The target is a cupin from Streptomycetaceae.

Target sequence: MHVKTATGDELIRKNGCDIRQLYPWDGVVTPPWNSTLCSIRPTESSTPHGHDTDETFIFVSGRGRARVADEERDVVPGDVIYIPHGTDHIVTNVSADEPLTFVSIYWLQPAQ

Starting nanobody (VHH), numbered sequentially along the chain: EVQLVESGGRLVRTGGSLRLSCAASGLTSSTYQMSWFRQAPGKEREVVADIEYDRGIIWHADFVKGRFTISRDNAKNTVYLQMNSLKPEDTAVYYCARLTNTAGRRRAHWGQGTQVTVSS

This is the structural model for those sequences.
Amino acid sequence: MHVKTATGDELIRKNGCDIRQLYPWDGVVTPPWNSTLCSIRPTESSTPHGHDTDETFIFVSGRGRARVADEERDVVPGDVIYIPHGTDHIVTNVSADEPLTFVSIYWLQPAQ
Amino acid sequence: EVQLVESGGRLVRTGGSLRLSCAASGLTSSTYQMSWFRQAPGKEREVVADIEYDRGIIWHADFVKGRFTISRDNAKNTVYLQMNSLKPEDTAVYYCARLTNTAGRRRAHWGQGTQVTVSS
């Protein structure tokens, strides 16, 4: 059993988020995708930018609002959104006192 | 033991260009992620650009998009940051980092930093 514990991780400030790297996991496994646990501080937003990667967010805790291109909706724990490559997106934490936390999974399109 | 040495930081005027280099030594196999960070006085250290070695994923922070470009030369174990259209707000110490995600924790090996100063 390989376990990555929640404590002791160094968080990286990126895209307006506090980010914990999940995958690739050096010395354990390098899947064909990457994953991070992202946390947005109360009342803050991610900094939007389209990427060459496809991306999906799986919301874990808190509450927020997601904008993908020109579509916008509330997001709650258990929600999953898909963000096609090259698509601008913003996630906003609408809580005054709790972090908004989601898992990001992203990958390059398969080479042909 | 991994060692990272940044170079190329200097004083430049607004609108100027600069290329930073990060020479890595002590790498045993492959680099999982190499990054440029910056830290201005009184601010948190923030990521500027990433390059993931084995997938080729490159990322740039929104505040440098279209102006900065990360690249690498695997033969020299060197990562570059090309900085164009420099602004006074780009003034910071720039750090190269090797980021690994090993059992139980994320680890960063940091260089000592190189100062970039952009004058008006």
């Amino acid at each position: 059993m390989h376990v990555k514990t929640a404590t002791g991780d160094e968080l990286i400030r990126k895209n307006g988020c506090d980010i914990r790297q999940l995958y690739p996991w050096d010395g354990v496994v390098t899947p064909p995708w990457n994953s991070t646990l992202c946390s947005i501080r109360p009342t803050e937003s991610s900094t939007p930018h389209g990427h060459d990667t496809d991306e999906t967010f799986i919301f874990v805790s808190g509450r927020g609002r997601a904008r993908v291109a020109d579509e916008e909706r509330d997001v709650v724990p258990g929600d999953v959104i898909y963000i096609p490559h090259g698509t601008d997106h913003i996630v906003t934490n609408v809580s005054a006192d709790e972090p908004l936390t989601f898992v990001s999974i992203y990958w390059l399109q398969p080479a042909q | 033991e991994v060692q990272l040495v940044e170079s190329g930081g200097r004083l430049v005027r607004t609108g100027g260009s600069l290329r930073l280099s990060c020479a890595a030594s002590g790498l045993t196999s492959s680099t999982y992620q190499m990054s440029w960070f910056r830290q201005a006085p009184g601010k948190e250290r923030e990521v500027v650009a990433d390059i993931e070695y084995d997938r080729g994923i490159i990322w740039h922070a929104d505040f440098v998009k279209g102006r900065f470009t990360i690249s690498r030369d695997n033969a020299k174990n060197t990562v570059y940051l090309q900085m164009n259209s420099l602004k006074p707000e780009d003034t910071a110490v720039y750090y190269c980092a090797r980021l690994t995600n090993t059992a139980g924790r994320r680890r960063a090996h940091w260089g000592q930093g190189t100062q970039v100063t952009v004058s008006s």

All structures and binding outcomes described here are computed predictions, not measurements.

## Step 1: Y32→W

The edit Y32→W, in the binder's CDR1, is predicted to leave binding about the same. The tyrosine only grazes target D26, and the tryptophan makes no lasting contact, so neither ring appears to contribute much to the interface. The starting design remains the running best.

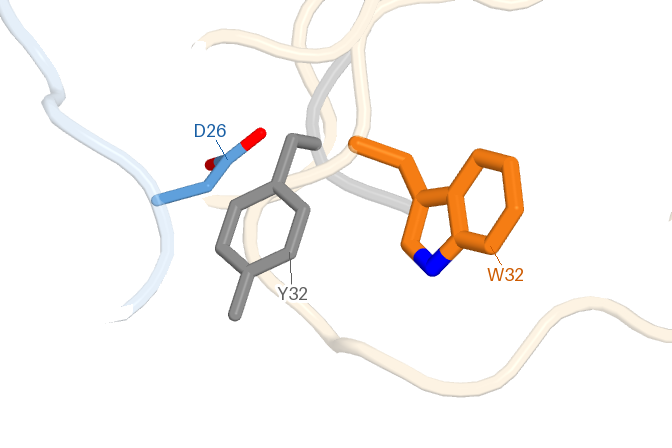
Y32→W beside target D26, with the old side chain in gray, the new one in orange and the target in blue. Each close-up shows one of several predicted models, with close polar atoms joined by dashes; the text goes by what most predictions agree on, which may be fewer bonds.

## Step 2: R55→F

In CDR2, R55→F is expected to reduce affinity. The arginine lies against target P32 and hydrogen-bonds to N34 and the backbone of P31, whereas the variant has no reliably modelled binding mode. A phenyl ring could cover a proline but cannot donate those hydrogen bonds, which suggests that the polar tip matters. R55 stays.

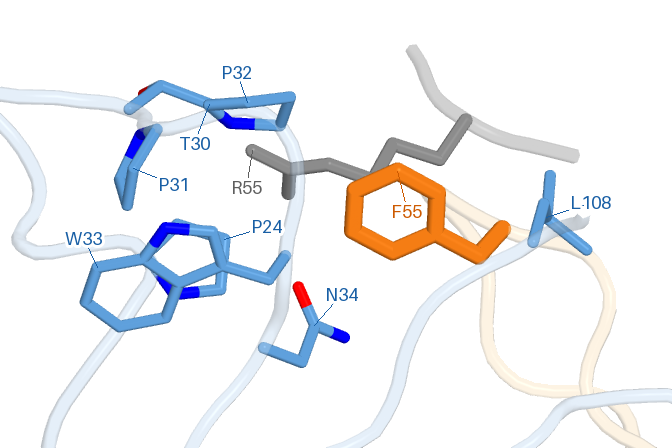
R55→F with the target segment from T30 to N34, along with P24 and L108.

## Step 3: E52→L

Binding is predicted to weaken with E52→L, also in CDR2. The glutamate forms hydrogen bonds with target N34 and Y106. Leucine is of similar size but has no polar atoms in its side chain, a likely reason why the variant cannot be placed on the target with confidence. The edit is dropped.

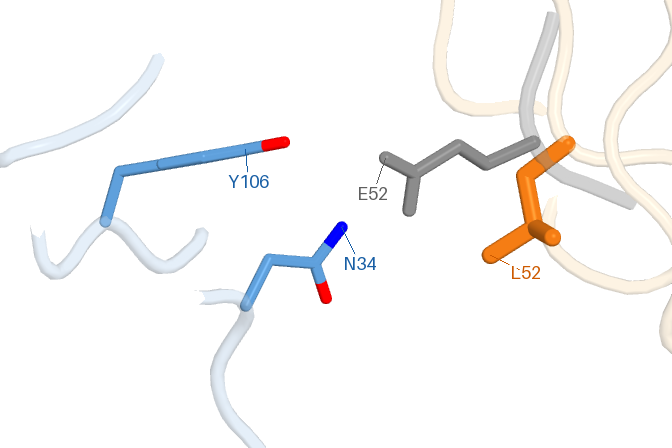
E52→L laid onto the earlier design's pose, next to target N34 and Y106.

## Step 4: N101→H

The CDR3 edit N101→H is expected to reduce affinity. The asparagine rests against target Q21 and hydrogen-bonds to K4 and the backbone of L22 and P24, while its own main chain bonds to D26. With histidine, the modelled complex becomes uncertain. An imidazole can also donate and accept hydrogen bonds, but it probably cannot match the geometry of the smaller amide. N101 is retained.

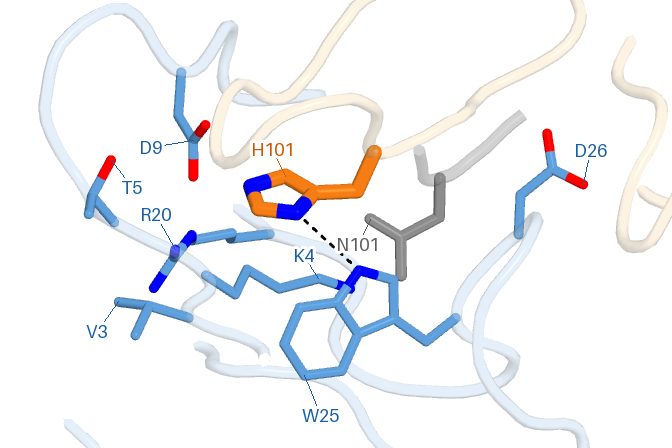
N101→H among target residues including K4, D9, W25 and D26.

## Step 5: I57→L

Little change in affinity is expected from I57→L in CDR2. Isoleucine sits against target T53 and L108, and leucine keeps only the contact with T53. The position seems to tolerate different branching in a nonpolar side chain of the same size. The running best keeps I57.

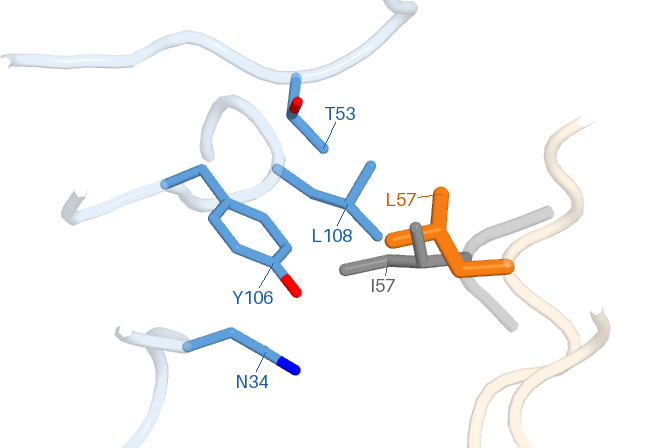
I57→L near target N34, T53, Y106 and L108.

## Step 6: I57→N

At the same position, I57→N is predicted to weaken binding. A polar amide replaces the hydrocarbon that meets target T53 and L108, and no dependable pose emerges. Since leucine is tolerated and asparagine has a roughly similar shape, the loss of nonpolar surface is the likely cause. The edit is not kept.

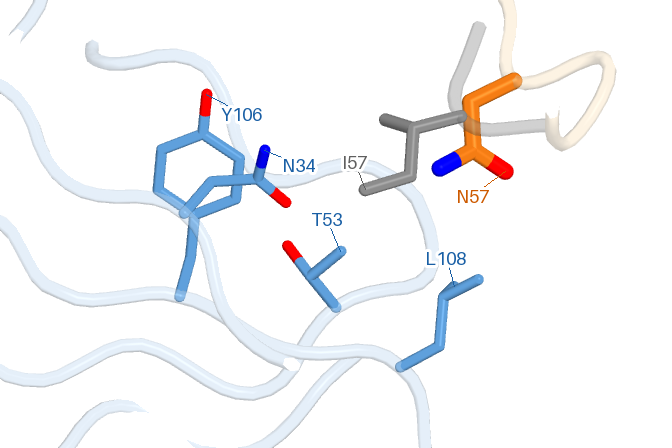
I57→N with target N34, T53, Y106 and L108 around it.

## Step 7: E52→K

Reversing a CDR2 charge with E52→K is expected to reduce affinity. Glutamate can accept hydrogen bonds from target N34 and Y106, while a charged lysine tip can only donate, and the variant's placement is unresolved. Together with the leucine result, this points to a need for an acceptor here. E52 remains.

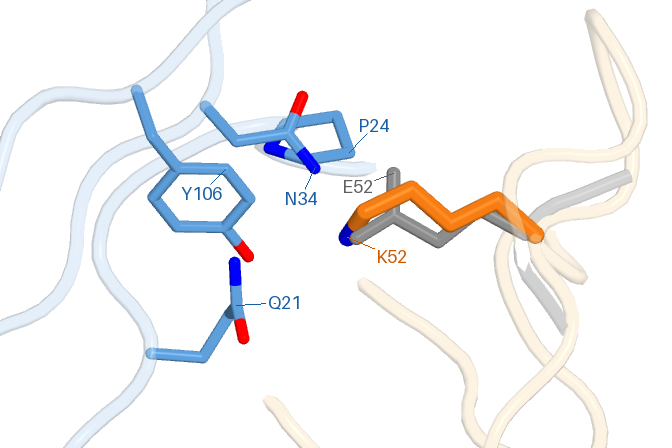
E52→K laid onto the earlier design's pose, with target Q21, P24, N34 and Y106.

## Step 8: Y53→A

Trimming a CDR2 ring with Y53→A is predicted to weaken binding. The contacts do not explain this: the tyrosine has no persistent partner on the target, yet the alanine variant lacks a well-defined pose. The ring may support the loop that presents binder E52 and R55, though that is conjecture. The running best is still the starting design.

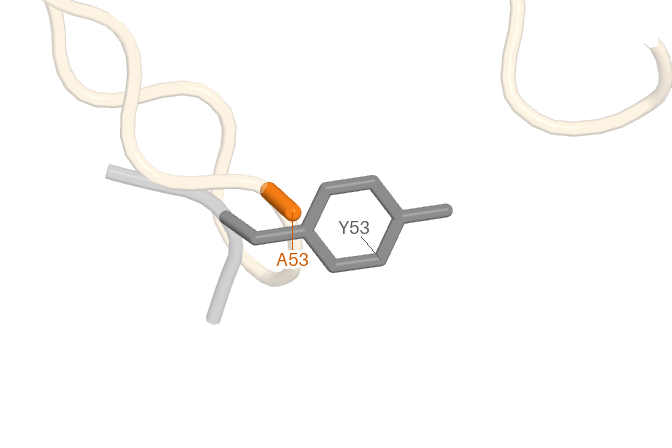
Y53→A laid onto the earlier design's pose, with no target residue near enough to draw.

## Step 9: R106→Y

In the binder's CDR3, R106→Y is expected to enhance affinity greatly. The arginine engages only target Q21, through packing and a hydrogen bond. The tyrosine lies across target D9, I12, R20 and Q21, and its main chain hydrogen-bonds to D9 and to the backbone of E10. Elsewhere, binder T31 meets target P24, binder N101 bonds to the backbone of target Q21, and the main chain of binder T102 bonds to target W25.

A flat, rigid ring can cover both an isoleucine and the carbon stems of polar residues, and in doing so it may seat the whole loop more closely. Removing a positive charge near target R20 could also help. This variant becomes the running best.

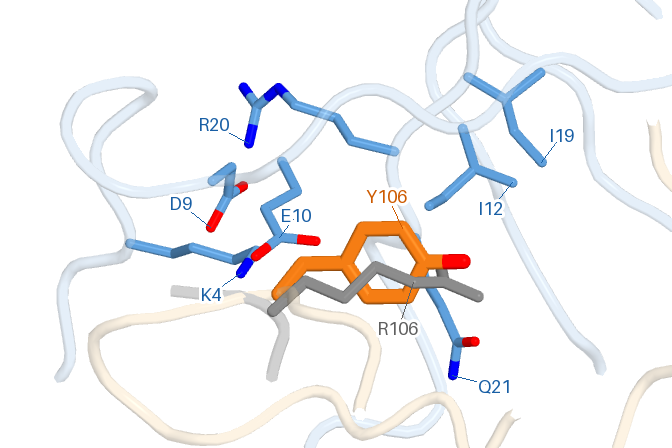
Binder R106→Y among target residues including D9, E10, I12, R20 and Q21.

## Step 10: N101→W

The edit N101→W is predicted to weaken binding sharply. In the running best, this CDR3 asparagine hydrogen-bonds to target K4 and to the backbone at Q21, L22, P24 and D26. The tryptophan variant yields no trustworthy complex, plausibly because a bulky indole neither fits so near the target's main chain nor replaces the amide's bonds. The edit is discarded.

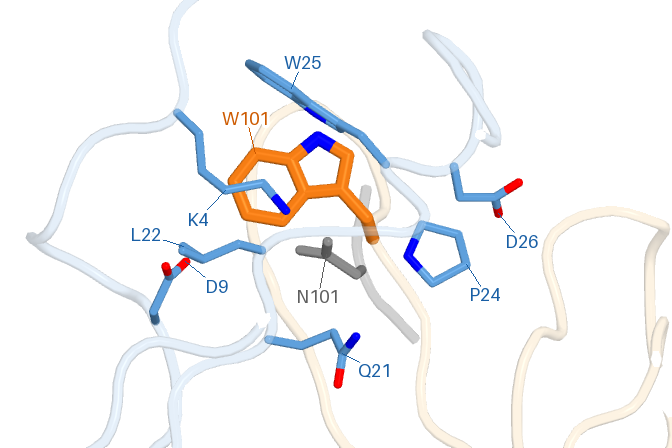
N101→W with target residues including K4, Q21, L22, P24 and D26.

## Step 11: Y106→D

Placing an acid in the binder's CDR3 with Y106→D is expected to reduce affinity. The aspartate gains a salt bridge to target K4 and a hydrogen bond to the backbone of Q21, but it gives up the ring's broad packing and sits close to the like charge of target D9. Other contacts lapse too, including those of binder W59 with target H51 and binder R107 with target E10. The new ion pair apparently cannot offset the lost surface and added repulsion, so the tyrosine stays.

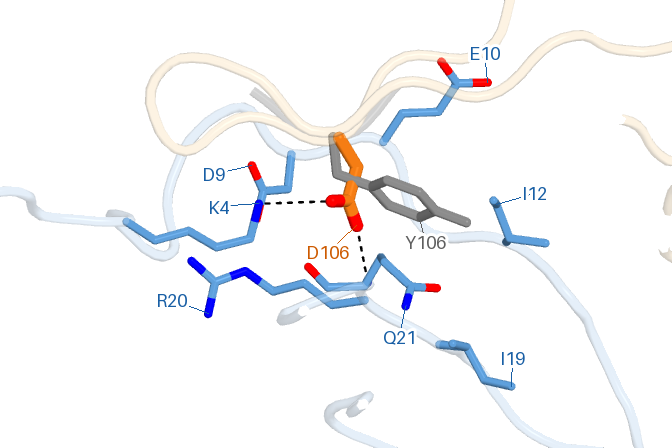
Binder Y106→D near target residues including K4, D9, I12 and Q21.

## Step 12: G104→Y

Predicted binding is essentially unchanged by G104→Y in CDR3. Glycine just brushes target D9, and tyrosine makes only glancing contact with K4, D9 and W25, while binder L99 loses its contact with target I12. An added ring seems to offer little without a surface to settle on. The edit is not carried forward.

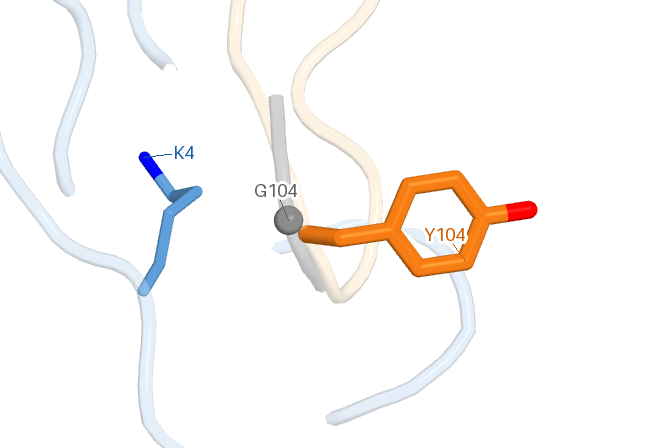
G104→Y beside target K4.

## Step 13: D54→P

The CDR2 edit D54→P is predicted to strengthen binding. The aspartate scarcely reaches target T30, and the proline has no stable contact of its own in this model. The gain appears nearby, where binder E52 presses against target Y106 and recovers a hydrogen bond to it that is also present in the starting design. Proline restricts the backbone, so it may hold the loop in a shape that presents E52 well. The running best now carries D54→P along with R106→Y.

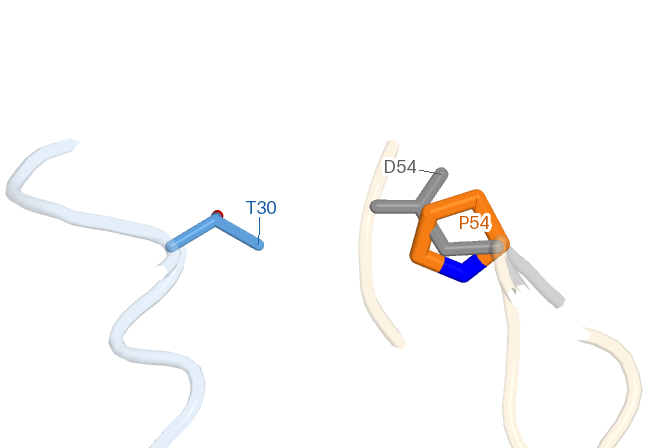
D54→P beside target T30.

## Step 14: N101→R

Back in CDR3, N101→R is expected to reduce affinity substantially. The asparagine still bonds to target K4 and the backbone of L22, P24 and D26, whereas the arginine variant cannot be positioned reliably. Arginine is probably too long for these close contacts, and it would bring a positive charge toward target K4. The running best is unchanged.

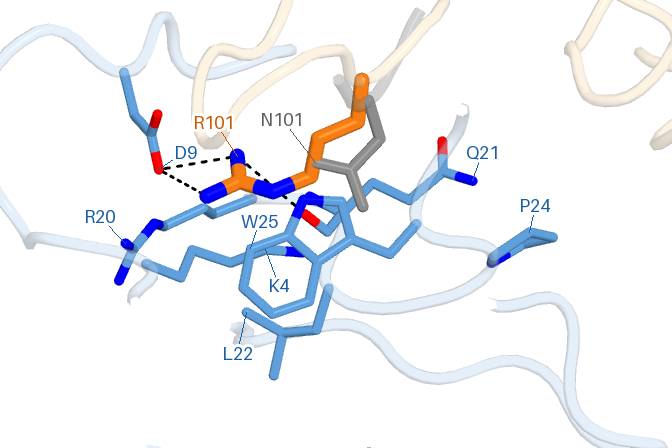
N101→R among target residues including K4, Q21, L22 and P24.

## Step 15: G104→S

Adding a small polar side chain to CDR3 with G104→S is expected to enhance affinity. Direct contacts offer little explanation, since glycine here only skims target V3, K4, T5, D9 and W25, and serine only skims K4 and D9. Elsewhere, binder P54, T100 and N101 come to rest on target T30, D26 and W25 respectively, while binder R107 parts from target E10.

Serine may subtly reshape the loop. Tyrosine brings no gain at this position, albeit on an earlier design, so simply replacing glycine may not be enough. G104→S joins the running best.

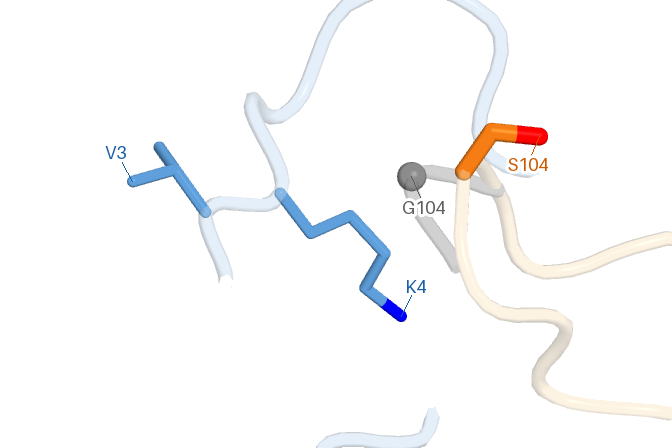
G104→S next to target V3 and K4.

## Step 16: T100→K

Binding is predicted to weaken with the CDR3 edit T100→K. Lysine keeps the threonine's contact with target D26 and adds a salt bridge to it. However, binder T31 loses touch with target T30, and binder E52 loses both its packing and its hydrogen bond with target Y106. The longer side chain may shift the binder enough that a local ion pair costs more than it returns. T100 is kept.

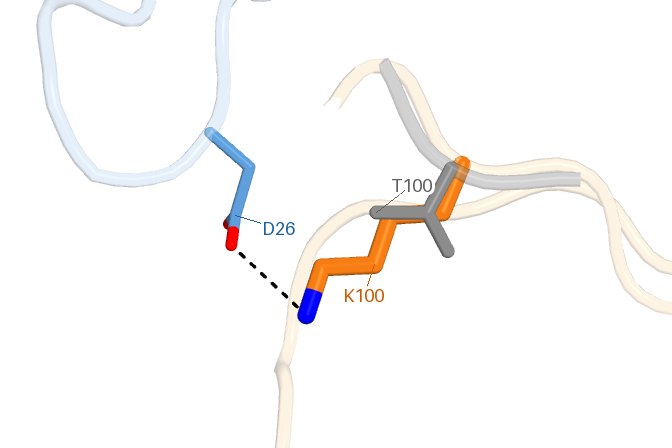
T100→K beside target D26.

## Step 17: N101→I

The edit N101→I is expected to reduce affinity by a wide margin. The asparagine lies against target Q21 and W25 while bonding to K4 and the nearby backbone, and with isoleucine no convincing bound arrangement is found. Isoleucine is close in size but branched and nonpolar. Taken with histidine, tryptophan and arginine, it suggests that this site needs both compactness and the amide's hydrogen bonds. N101 stays.

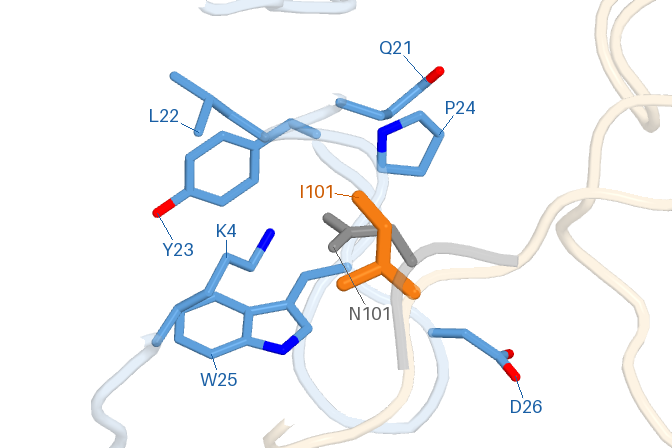
N101→I with target K4 and the segment from Q21 to D26.

## The resulting design

The best design overall carries D54→P, G104→S and R106→Y, and it is predicted to bind far more strongly than the start, with a confidently modelled interface.

Final sequence: EVQLVESGGRLVRTGGSLRLSCAASGLTSSTYQMSWFRQAPGKEREVVADIEYPRGIIWHADFVKGRFTISRDNAKNTVYLQMNSLKPEDTAVYYCARLTNTASRYRAHWGQGTQVTVSS

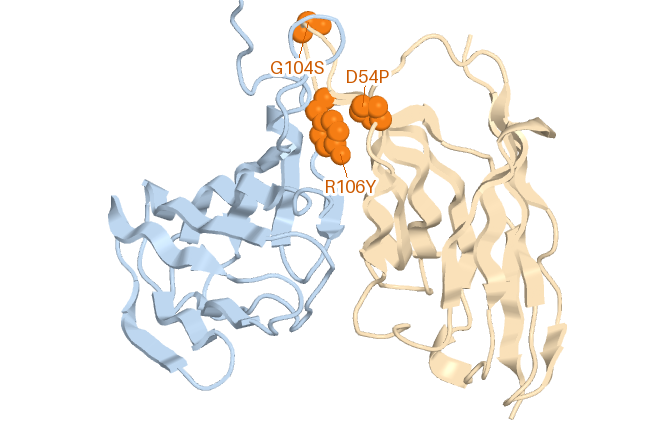
The whole final complex, with the target in pale blue, the binder in pale orange and the side chains that differ from the start as orange spheres.

## What this target wants from a binder

In CDR3, the predictions favor asparagine at 101, bonded to target K4 and the backbone between L22 and D26, and tyrosine at 106, spread over target D9, I12, R20 and Q21. In CDR2, they favor an acceptor such as glutamate at 52 for target N34 and Y106, arginine at 55 for target P31, P32 and N34, and an aliphatic side chain at 57 against target T53. Binder Y53, P54 and S104 are preferred despite little direct contact, perhaps because they shape the loops.

The modelled interface also includes salt bridges from binder E44 and D50 to target R41 and K14 respectively. Binder F37 covers target I12, and binder W59 lies along target K14, N15 and H51. These positions are not varied, so their preferences are untested.

The predictions argue against bulky or nonpolar replacements at binder position 101, an acid at 106, leucine or lysine at 52, phenylalanine at 55, a polar amide at 57, and removal of the ring at 53. They also disfavor gaining a salt bridge at the expense of packing and hydrogen bonds, as happens with aspartate at 106 and lysine at 100.